# Editing a minibinder against a Rubinisphaera glyoxalase-family protein

The surface that concerns us today is a patch of beta sheet, together with the loops and short helical turns beside it. It belongs to a glyoxalase/bleomycin resistance protein/dioxygenase from Rubinisphaera, and our sequence may be just one domain of that protein.

Here is the target: MASTTATPYLIIRGQCEQAINYYREHLGAEVDMLMRFSESPDSQNCPIPEGWENRVMHCSFRIGESNIMASDGNGEDPAIAGAFIALALPAEEDVTRAFAALSQNGQVIMPPEKTFWSPLFGMVTDQFGVGWMVMVAQDCAG

And here is the 87-residue starting binder: EEYRWRGEAIAVIARRDGKPVFREIYVKPEKLEDPVLLRFLYINGRQIPIQEEKIPKEEAERIAEETAEELREEGYDVKIIRKRREN

Predicted starting complex, target first:
């Protein structure tokens, strides 16, 4: 029987592959597939927007157990706004490292701080326009 | 790169009035054990991803032919494309 799922789909306008590579290097992202517009089996039979041959038509990747999809979009897509990916990591040092990477050429909204619900929590919009909440993972009723 | 596709692939593209309305793409990324089926709709000229699913290799041809038959019955102009990529 089919089950309910929800998978984020990120449109990273013009920078999708660069973002994916950055997440692979700094967040441990594992790419499952990536297809550029010129690489699709039907590329000779489907119009490719001018200049888009090497842009990402579809990518799927995982951070831990979470699946995320991404692409360069369709050229008239809105900027990412009002959404954050919650990145829960095993230890404070993981949070510090990931946050430093995500804040590079980005915009820090809340620097990593101790809160009543997490030993370390921060919020940042990265250089690609993707929002992240980075925190220490919590065990249930711990 | 191991996440890009290699080997045999099948695509189904459907058109109405010369414009694409649907694409189904079956490929095997080198990294994955199983091939992947992708489907896209075109709504107001925008390509919208609607499905990504791992599908056994032995199902690929049947699914493509069923998709094409169903869409042709709905009146679309449908083409099945078979391609091989070695590198």
């Amino acid at each position: 029987m089919a089950s309910t799922t929800a998978t984020p789909y990120l449109i990273i306008r013009g920078q999708c592959e660069q973002a994916i590579n950055y997440y692979r290097e700094h967040l441990g992202a594992e790419v499952d597939m990536l297809m550029r517009f010129s690489e699709s089996p039907d590329s000779q039979n489907c119009p490719i927007p001018e200049g888009w041959e090497n842009r990402v038509m579809h990518c799927s990747f995982r951070i831990g157990e979470s699946n995320i999809m991404a692409s360069d979009g369709n050229g008239e897509d809105p900027a990412i706004a009002g959404a954050f990916i919650a990145l829960a990591l095993p230890a404070e040092e993981d949070v510090t490292r990931a946050f430093a990477a995500l804040s590079q050429n980005g915009q820090v909204i809340m620097p990593p701080e101790k809160t009543f619900w997490s030993p370390l929590f921060g919020m940042v919009t990265d250089q690609f326009g993707v929002g992240w909440m980075v925190m220490v993972a919590q065990d249930c009723a711990g | 790169e191991e996440y890009r596709w290699r080997g045999e692939a099948i695509a189904v593209i459907a058109r109405r009035d010369g414009k694409p309305v649907f694409r189904e793409i079956y490929v095997k990324p080198e990294k994955l054990e199983d091939p992947v089926l992708l489907r896209f709709l075109y709504i107001n000229g925008r390509q919208i991803p609607i499905q990504e699913e791992k599908i056994p290799k032995e199902e690929a041809e049947r699914i493509a032919e069923e998709t094409a038959e169903e869409l042709r019955e709905e009146g679309y102009d449908v083409k099945i494309i078979r391609k091989r990529r070695e590198n």

Every structure and binding verdict you will meet was computed, not measured. A script made each mutant from the best design so far, which I will call the template.

## p.Pro49Phe

We begin in the binder's fourth strand, where Pro49 rested against the target's Tyr9. With p.Pro49Phe included, the binder was predicted to outbind the template. Phenylalanine kept that contact and reached the target's His58 and Met69, probably filling space that proline left empty. Nearby, binder Arg46 gained a salt bridge to target Glu76. This mutant became the template.

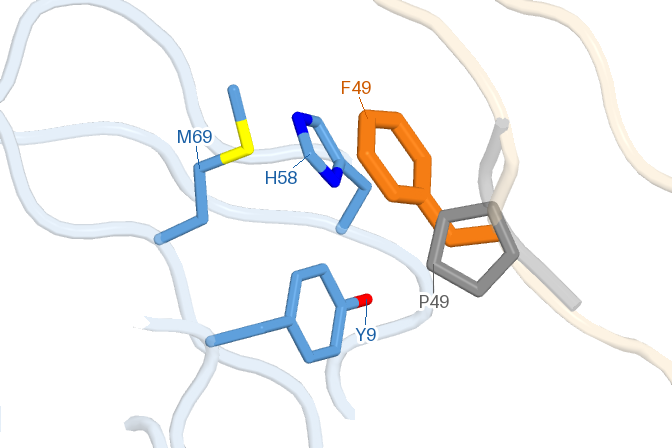
Here p.Pro49Phe is shown with the old side chain gray, the new one orange, and target Tyr9, His58 and Met69 blue. The close-ups each come from a single predicted structure, whose polar contacts are dashed; the discussion ignores those that don't recur across predictions.

## p.Ile48Gln

Next door, binder Ile48 only grazed the target's Asn74. The computed verdict on p.Ile48Gln was that it probably improved binding. Glutamine made equally little contact, so the contacts do not explain the gain. The edit was carried forward.

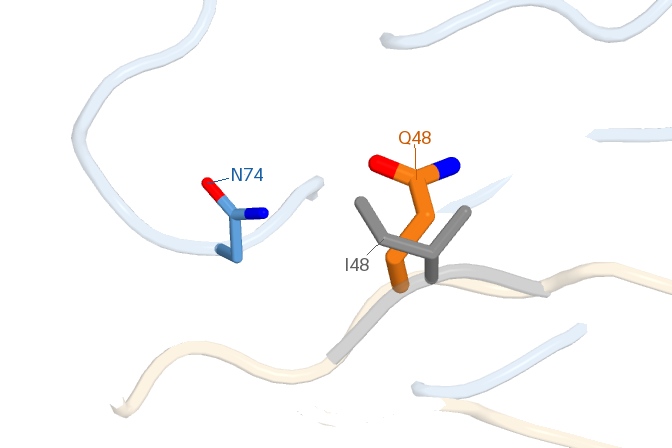
This is p.Ile48Gln beside target Asn74.

## p.Glu1Gln and p.Phe49Pro

The binder's Glu1 formed a salt bridge with target Arg36 but sat near the like charges of Glu17 and Glu39, while Phe49 lay against target Tyr9, His58 and Met69. In the model, this double mutant looked like a far worse binder than the template. Gln1 held no lasting contact, and proline touched only Tyr9. I would suspect the lost ring, though this pair could not separate the edits.

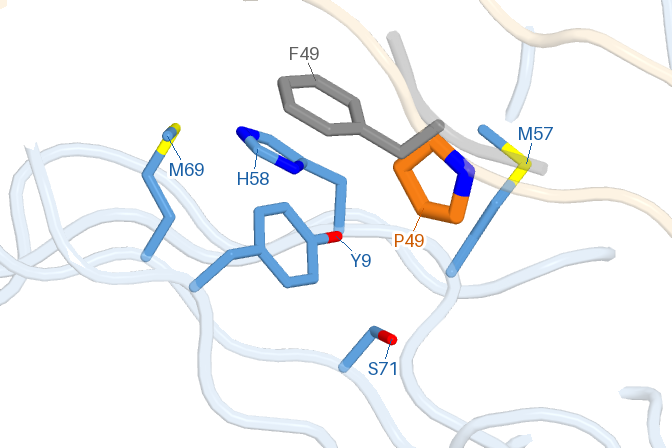
We see p.Phe49Pro among target Tyr9, Met57, His58, Met69 and Ser71.

## p.Trp5Phe and p.Arg23Tyr

Binder Trp5, in a loop, touched target Pro41 and hydrogen-bonded to the backbone of Glu39. Arg23, in the second strand, hydrogen-bonded to target Ser40, paired with Asp42 and leaned on Cys46. With both edits, the binder was expected to fall far short of the template.

Phe5 lay against target Met35 and Glu39, leaving Pro41. Tyr23 hydrogen-bonded to Ser40 and the Asp42 backbone, but a neutral ring cannot form a salt bridge. Either loss may have mattered.

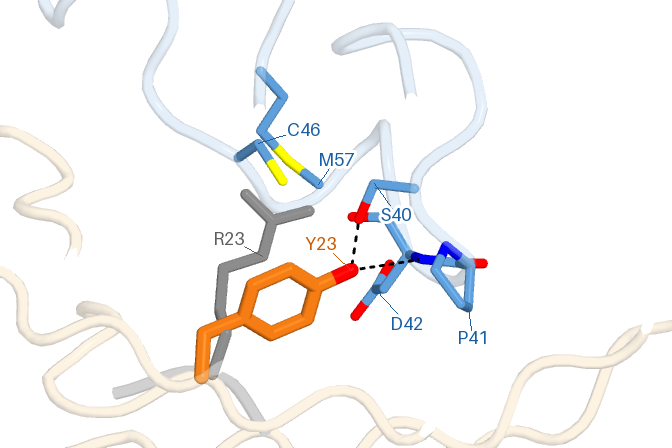
Target Ser40, Pro41, Asp42, Cys46 and Met57 surround p.Arg23Tyr.

## p.Pro20Val and p.Gln47Leu

The binder's Pro20, in the second strand, touched target Pro47. Gln47, in the fourth, lay on target Met57 and hydrogen-bonded through its backbone to Asn74. The prediction for this pair read: probably a better binder. Both positions kept their contacts, while Val20 added target Cys46 and Leu47 added Phe37. More nonpolar contact is a plausible reason, although neither edit can claim the credit alone. Both entered the template.

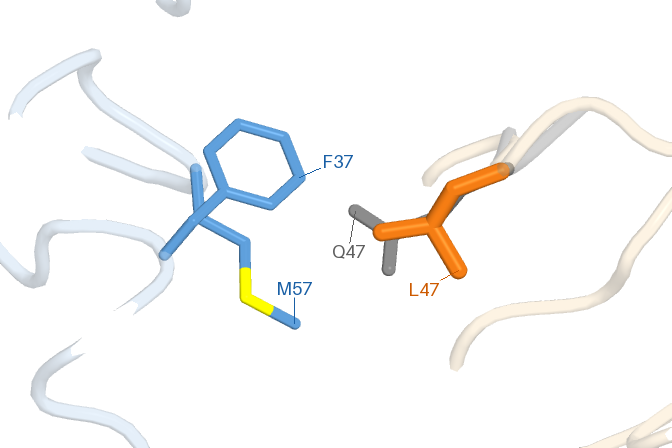
This view places p.Gln47Leu against target Phe37 and Met57.

## p.Ile13Val

In the binder's first strand, Ile13 nestled against target Asp42, Asn45 and Cys46. The p.Ile13Val mutant looked neither better nor worse than the template in predicted binding. Valine, one carbon smaller, lost Asn45 but kept the other two, which apparently sufficed. Isoleucine stayed.

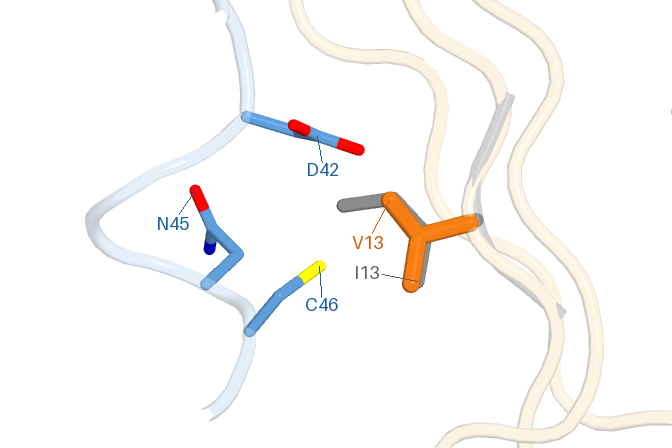
Here p.Ile13Val faces target Asp42, Asn45 and Cys46.

## p.Tyr3Val and p.Phe49Trp

Binder Tyr3, in the opening loop, lay along target Val31, Met33 and Leu34, sharing a backbone hydrogen bond with the last. Phe49 still met target Tyr9, His58 and Met69. Carrying both edits, the binder was predicted to underperform the template badly.

Val3 touched target Val31, Asp32 and Met33 but let go of Leu34. Trp49 found no stable contact, and binder Leu47 lost target Met57. Tryptophan may have been too bulky, but the valine could share the blame.

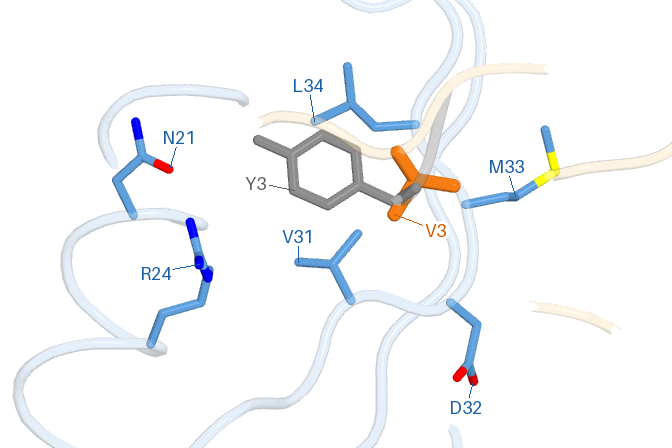
We see p.Tyr3Val near target Asn21, Arg24 and Val31 through Leu34.

## p.Arg62Lys

Arg62, on the binder's helix, had no lasting contact with the target. The computation marked p.Arg62Lys as probably neutral. Lysine made no lasting contact either, and keeping the same charge away from the interface presumably changed little. The template stood.

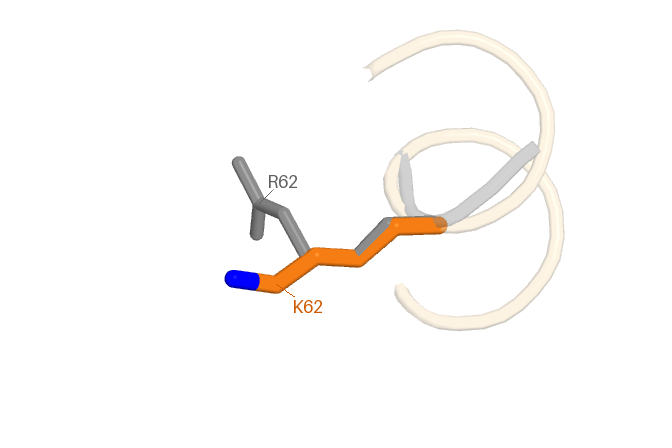
This is p.Arg62Lys, with no target residue near enough to draw.

## p.Asp77Glu

Binder Asp77, in the fifth strand, held no regular contact with the target. The p.Asp77Glu mutant looked about level with the template in modelled binding. The longer acid did not engage the target either, which probably explains the tie. Aspartate remained.

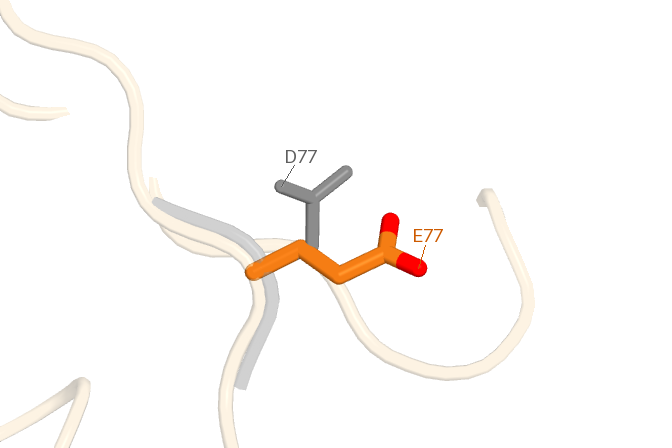
The edit p.Asp77Glu appears without any target residue in drawing range.

## p.Ala11Glu

Back in the first strand, binder Ala11 sat against target Asp42. With p.Ala11Glu, binding was predicted to drop far below the template's. Glutamate hydrogen-bonded to the Asp42 backbone, but binder Arg23 lost its salt bridge to that residue, and Ile13 lost target Asn45 and Cys46. A larger, negative side chain beside an aspartate probably both crowded and repelled the target's loop.

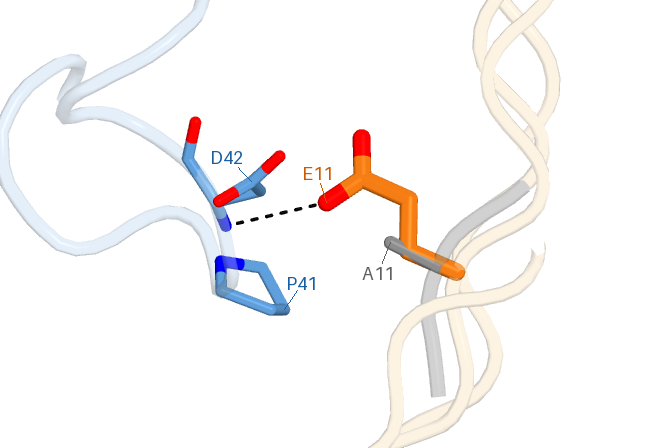
Here p.Ala11Glu sits beside target Pro41 and Asp42.

## p.Arg15Lys

Further along that strand, binder Arg15 hydrogen-bonded to the backbone of target Asn45. Our computed reading of p.Arg15Lys was that it probably made little difference. Lysine dropped the bond and found no replacement, suggesting that this contact contributed little. The template kept its arginine.

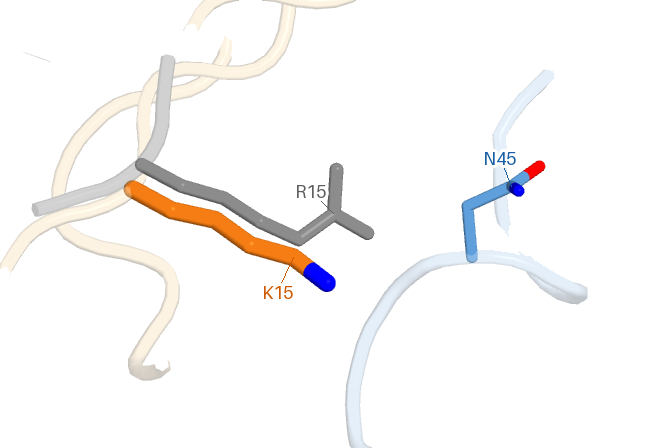
This view shows p.Arg15Lys with target Asn45.

## p.Gln48Met

In the current template, binder Gln48 hydrogen-bonded to target Asn74. The p.Gln48Met mutant looked like an equal of the template in predicted binding. Methionine merely brushed Asn74, so the bond seemed dispensable. Perhaps what glutamine and methionine share, a flexible chain without isoleucine's early branch, mattered more. Glutamine stayed.

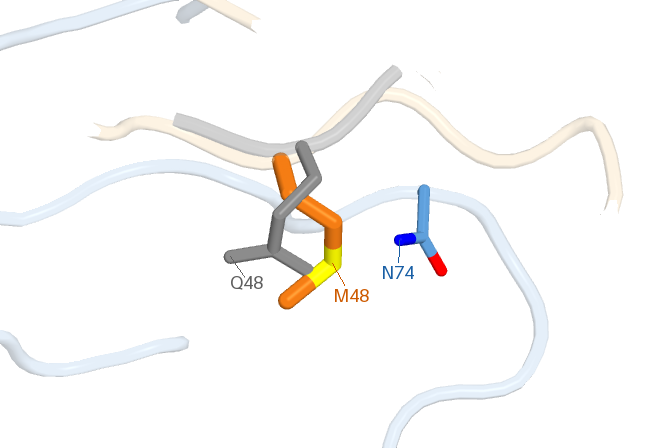
We see p.Gln48Met next to target Asn74.

## p.Val27Leu

Binder Val27, in the second strand, touched target Pro41. With p.Val27Leu, the binder was expected to track the template closely. Leucine added target Met35, while binder Tyr3 lost its backbone bond to target Leu34. Gain and loss may have cancelled, and the edit was not kept.

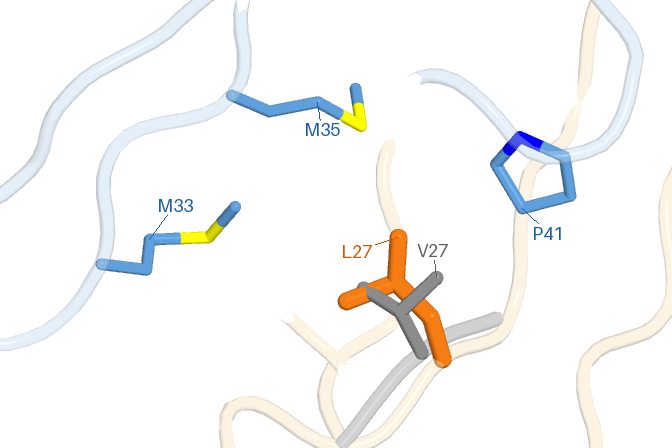
Target Met33, Met35 and Pro41 flank p.Val27Leu.

## p.Arg46Tyr

In the fourth strand, binder Arg46 lay against target Asn74 and Glu76, hydrogen-bonding to the backbone of the first and forming a salt bridge with the second. The prediction for p.Arg46Tyr: probably a far worse binder. No reliable bound arrangement emerged, so I cannot give you tyrosine's contacts. Losing a flexible, positive partner for that glutamate is a reasonable guess at the cause.

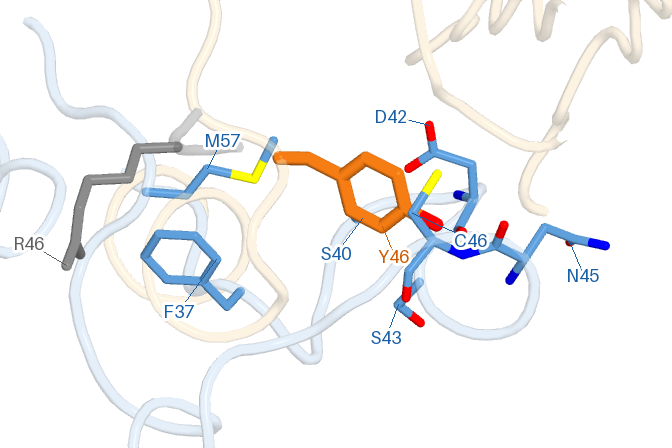
Laid onto the template's pose, p.Arg46Tyr appears with target Phe37, Ser40, Asp42, Ser43, Asn45, Cys46 and Met57.

## p.Phe49Pro

Binder Phe49 contacted target Tyr9, His58 and Met69, and this time p.Phe49Pro came alone. The mutant looked like a much weaker binder than the template in the model. Proline again reached only Tyr9. This isolated the position, and suggested that losing the ring could account for the earlier drop with p.Glu1Gln. Proline also lacks a backbone NH, which may make it awkward in a strand.

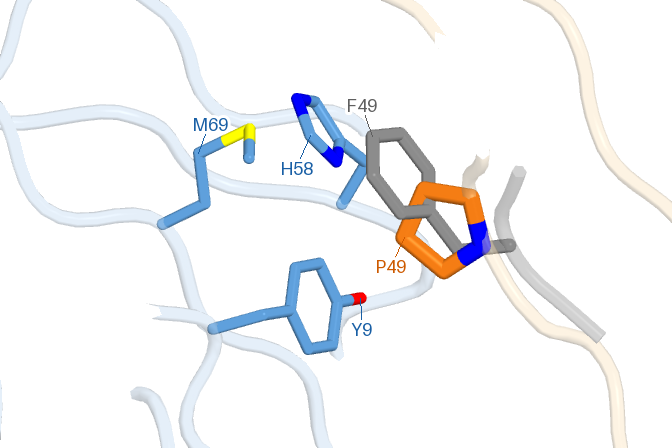
Here p.Phe49Pro faces target Tyr9, His58 and Met69.

## p.Arg15Ser and p.Arg23Leu

Binder Arg15 bonded to the target's Asn45 backbone, and Arg23 engaged target Ser40, Asp42 and Cys46. With both edits, the binder was predicted to underperform the template. Ser15 made no lasting contact, and Leu23 simply rested on Asp42, without a hydrogen bond or salt bridge. Since lysine at 15 had shed its bond harmlessly, position 23 was the likelier cause, though it was never edited alone.

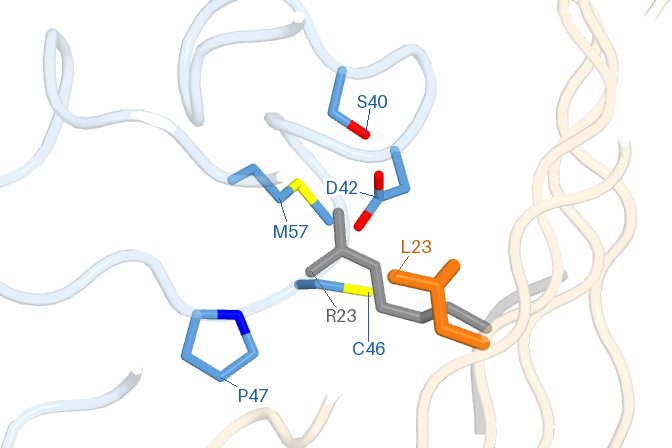
This is p.Arg23Leu among target Ser40, Asp42, Cys46, Pro47 and Met57.

## The resulting design

The best design carried p.Pro20Val, p.Gln47Leu, p.Ile48Gln and p.Pro49Phe. It was predicted to bind far better than the starting binder, with a confidently modelled interface.

Its sequence was: EEYRWRGEAIAVIARRDGKVVFREIYVKPEKLEDPVLLRFLYINGRLQFIQEEKIPKEEAERIAEETAEELREEGYDVKIIRKRREN

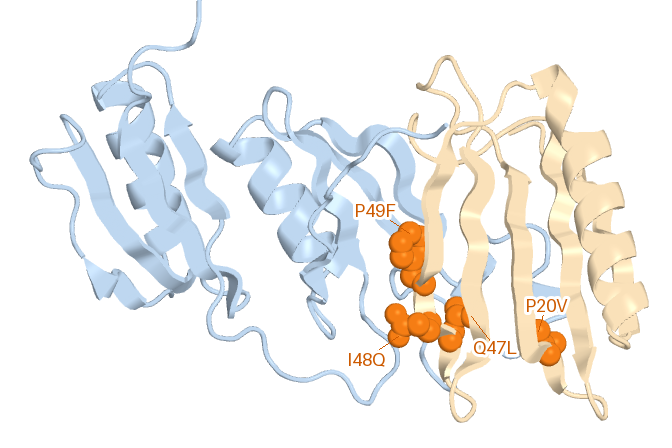
The whole complex shows the target in pale blue, the binder in pale orange, and side chains that differ from the start as orange spheres.

## What this target wants

Let me leave you with what the predictions favored, starting with the binder's fourth strand. Position 49 wanted phenylalanine against target Tyr9, His58 and Met69, and position 46 wanted arginine beside target Asn74 and Glu76. Between them, leucine at 47 met target Phe37 and Met57, helping as a pair with valine at 20 on target Cys46 and Pro47. Position 48 took glutamine or methionine equally well.

Around the target's Asp42, the models favored a small, uncharged residue at binder position 11 and, less certainly, arginine at 23. Binder Tyr3 and Trp5 also lay on the interface, but were only edited alongside other positions. Conservative swaps at 13, 15, 27, 62 and 77 changed little.

The predictions argued against proline at 49, tyrosine at 46 and glutamate at 11. On the weaker evidence of double mutants, I would also avoid tryptophan at 49 and removing the positive charge at 23.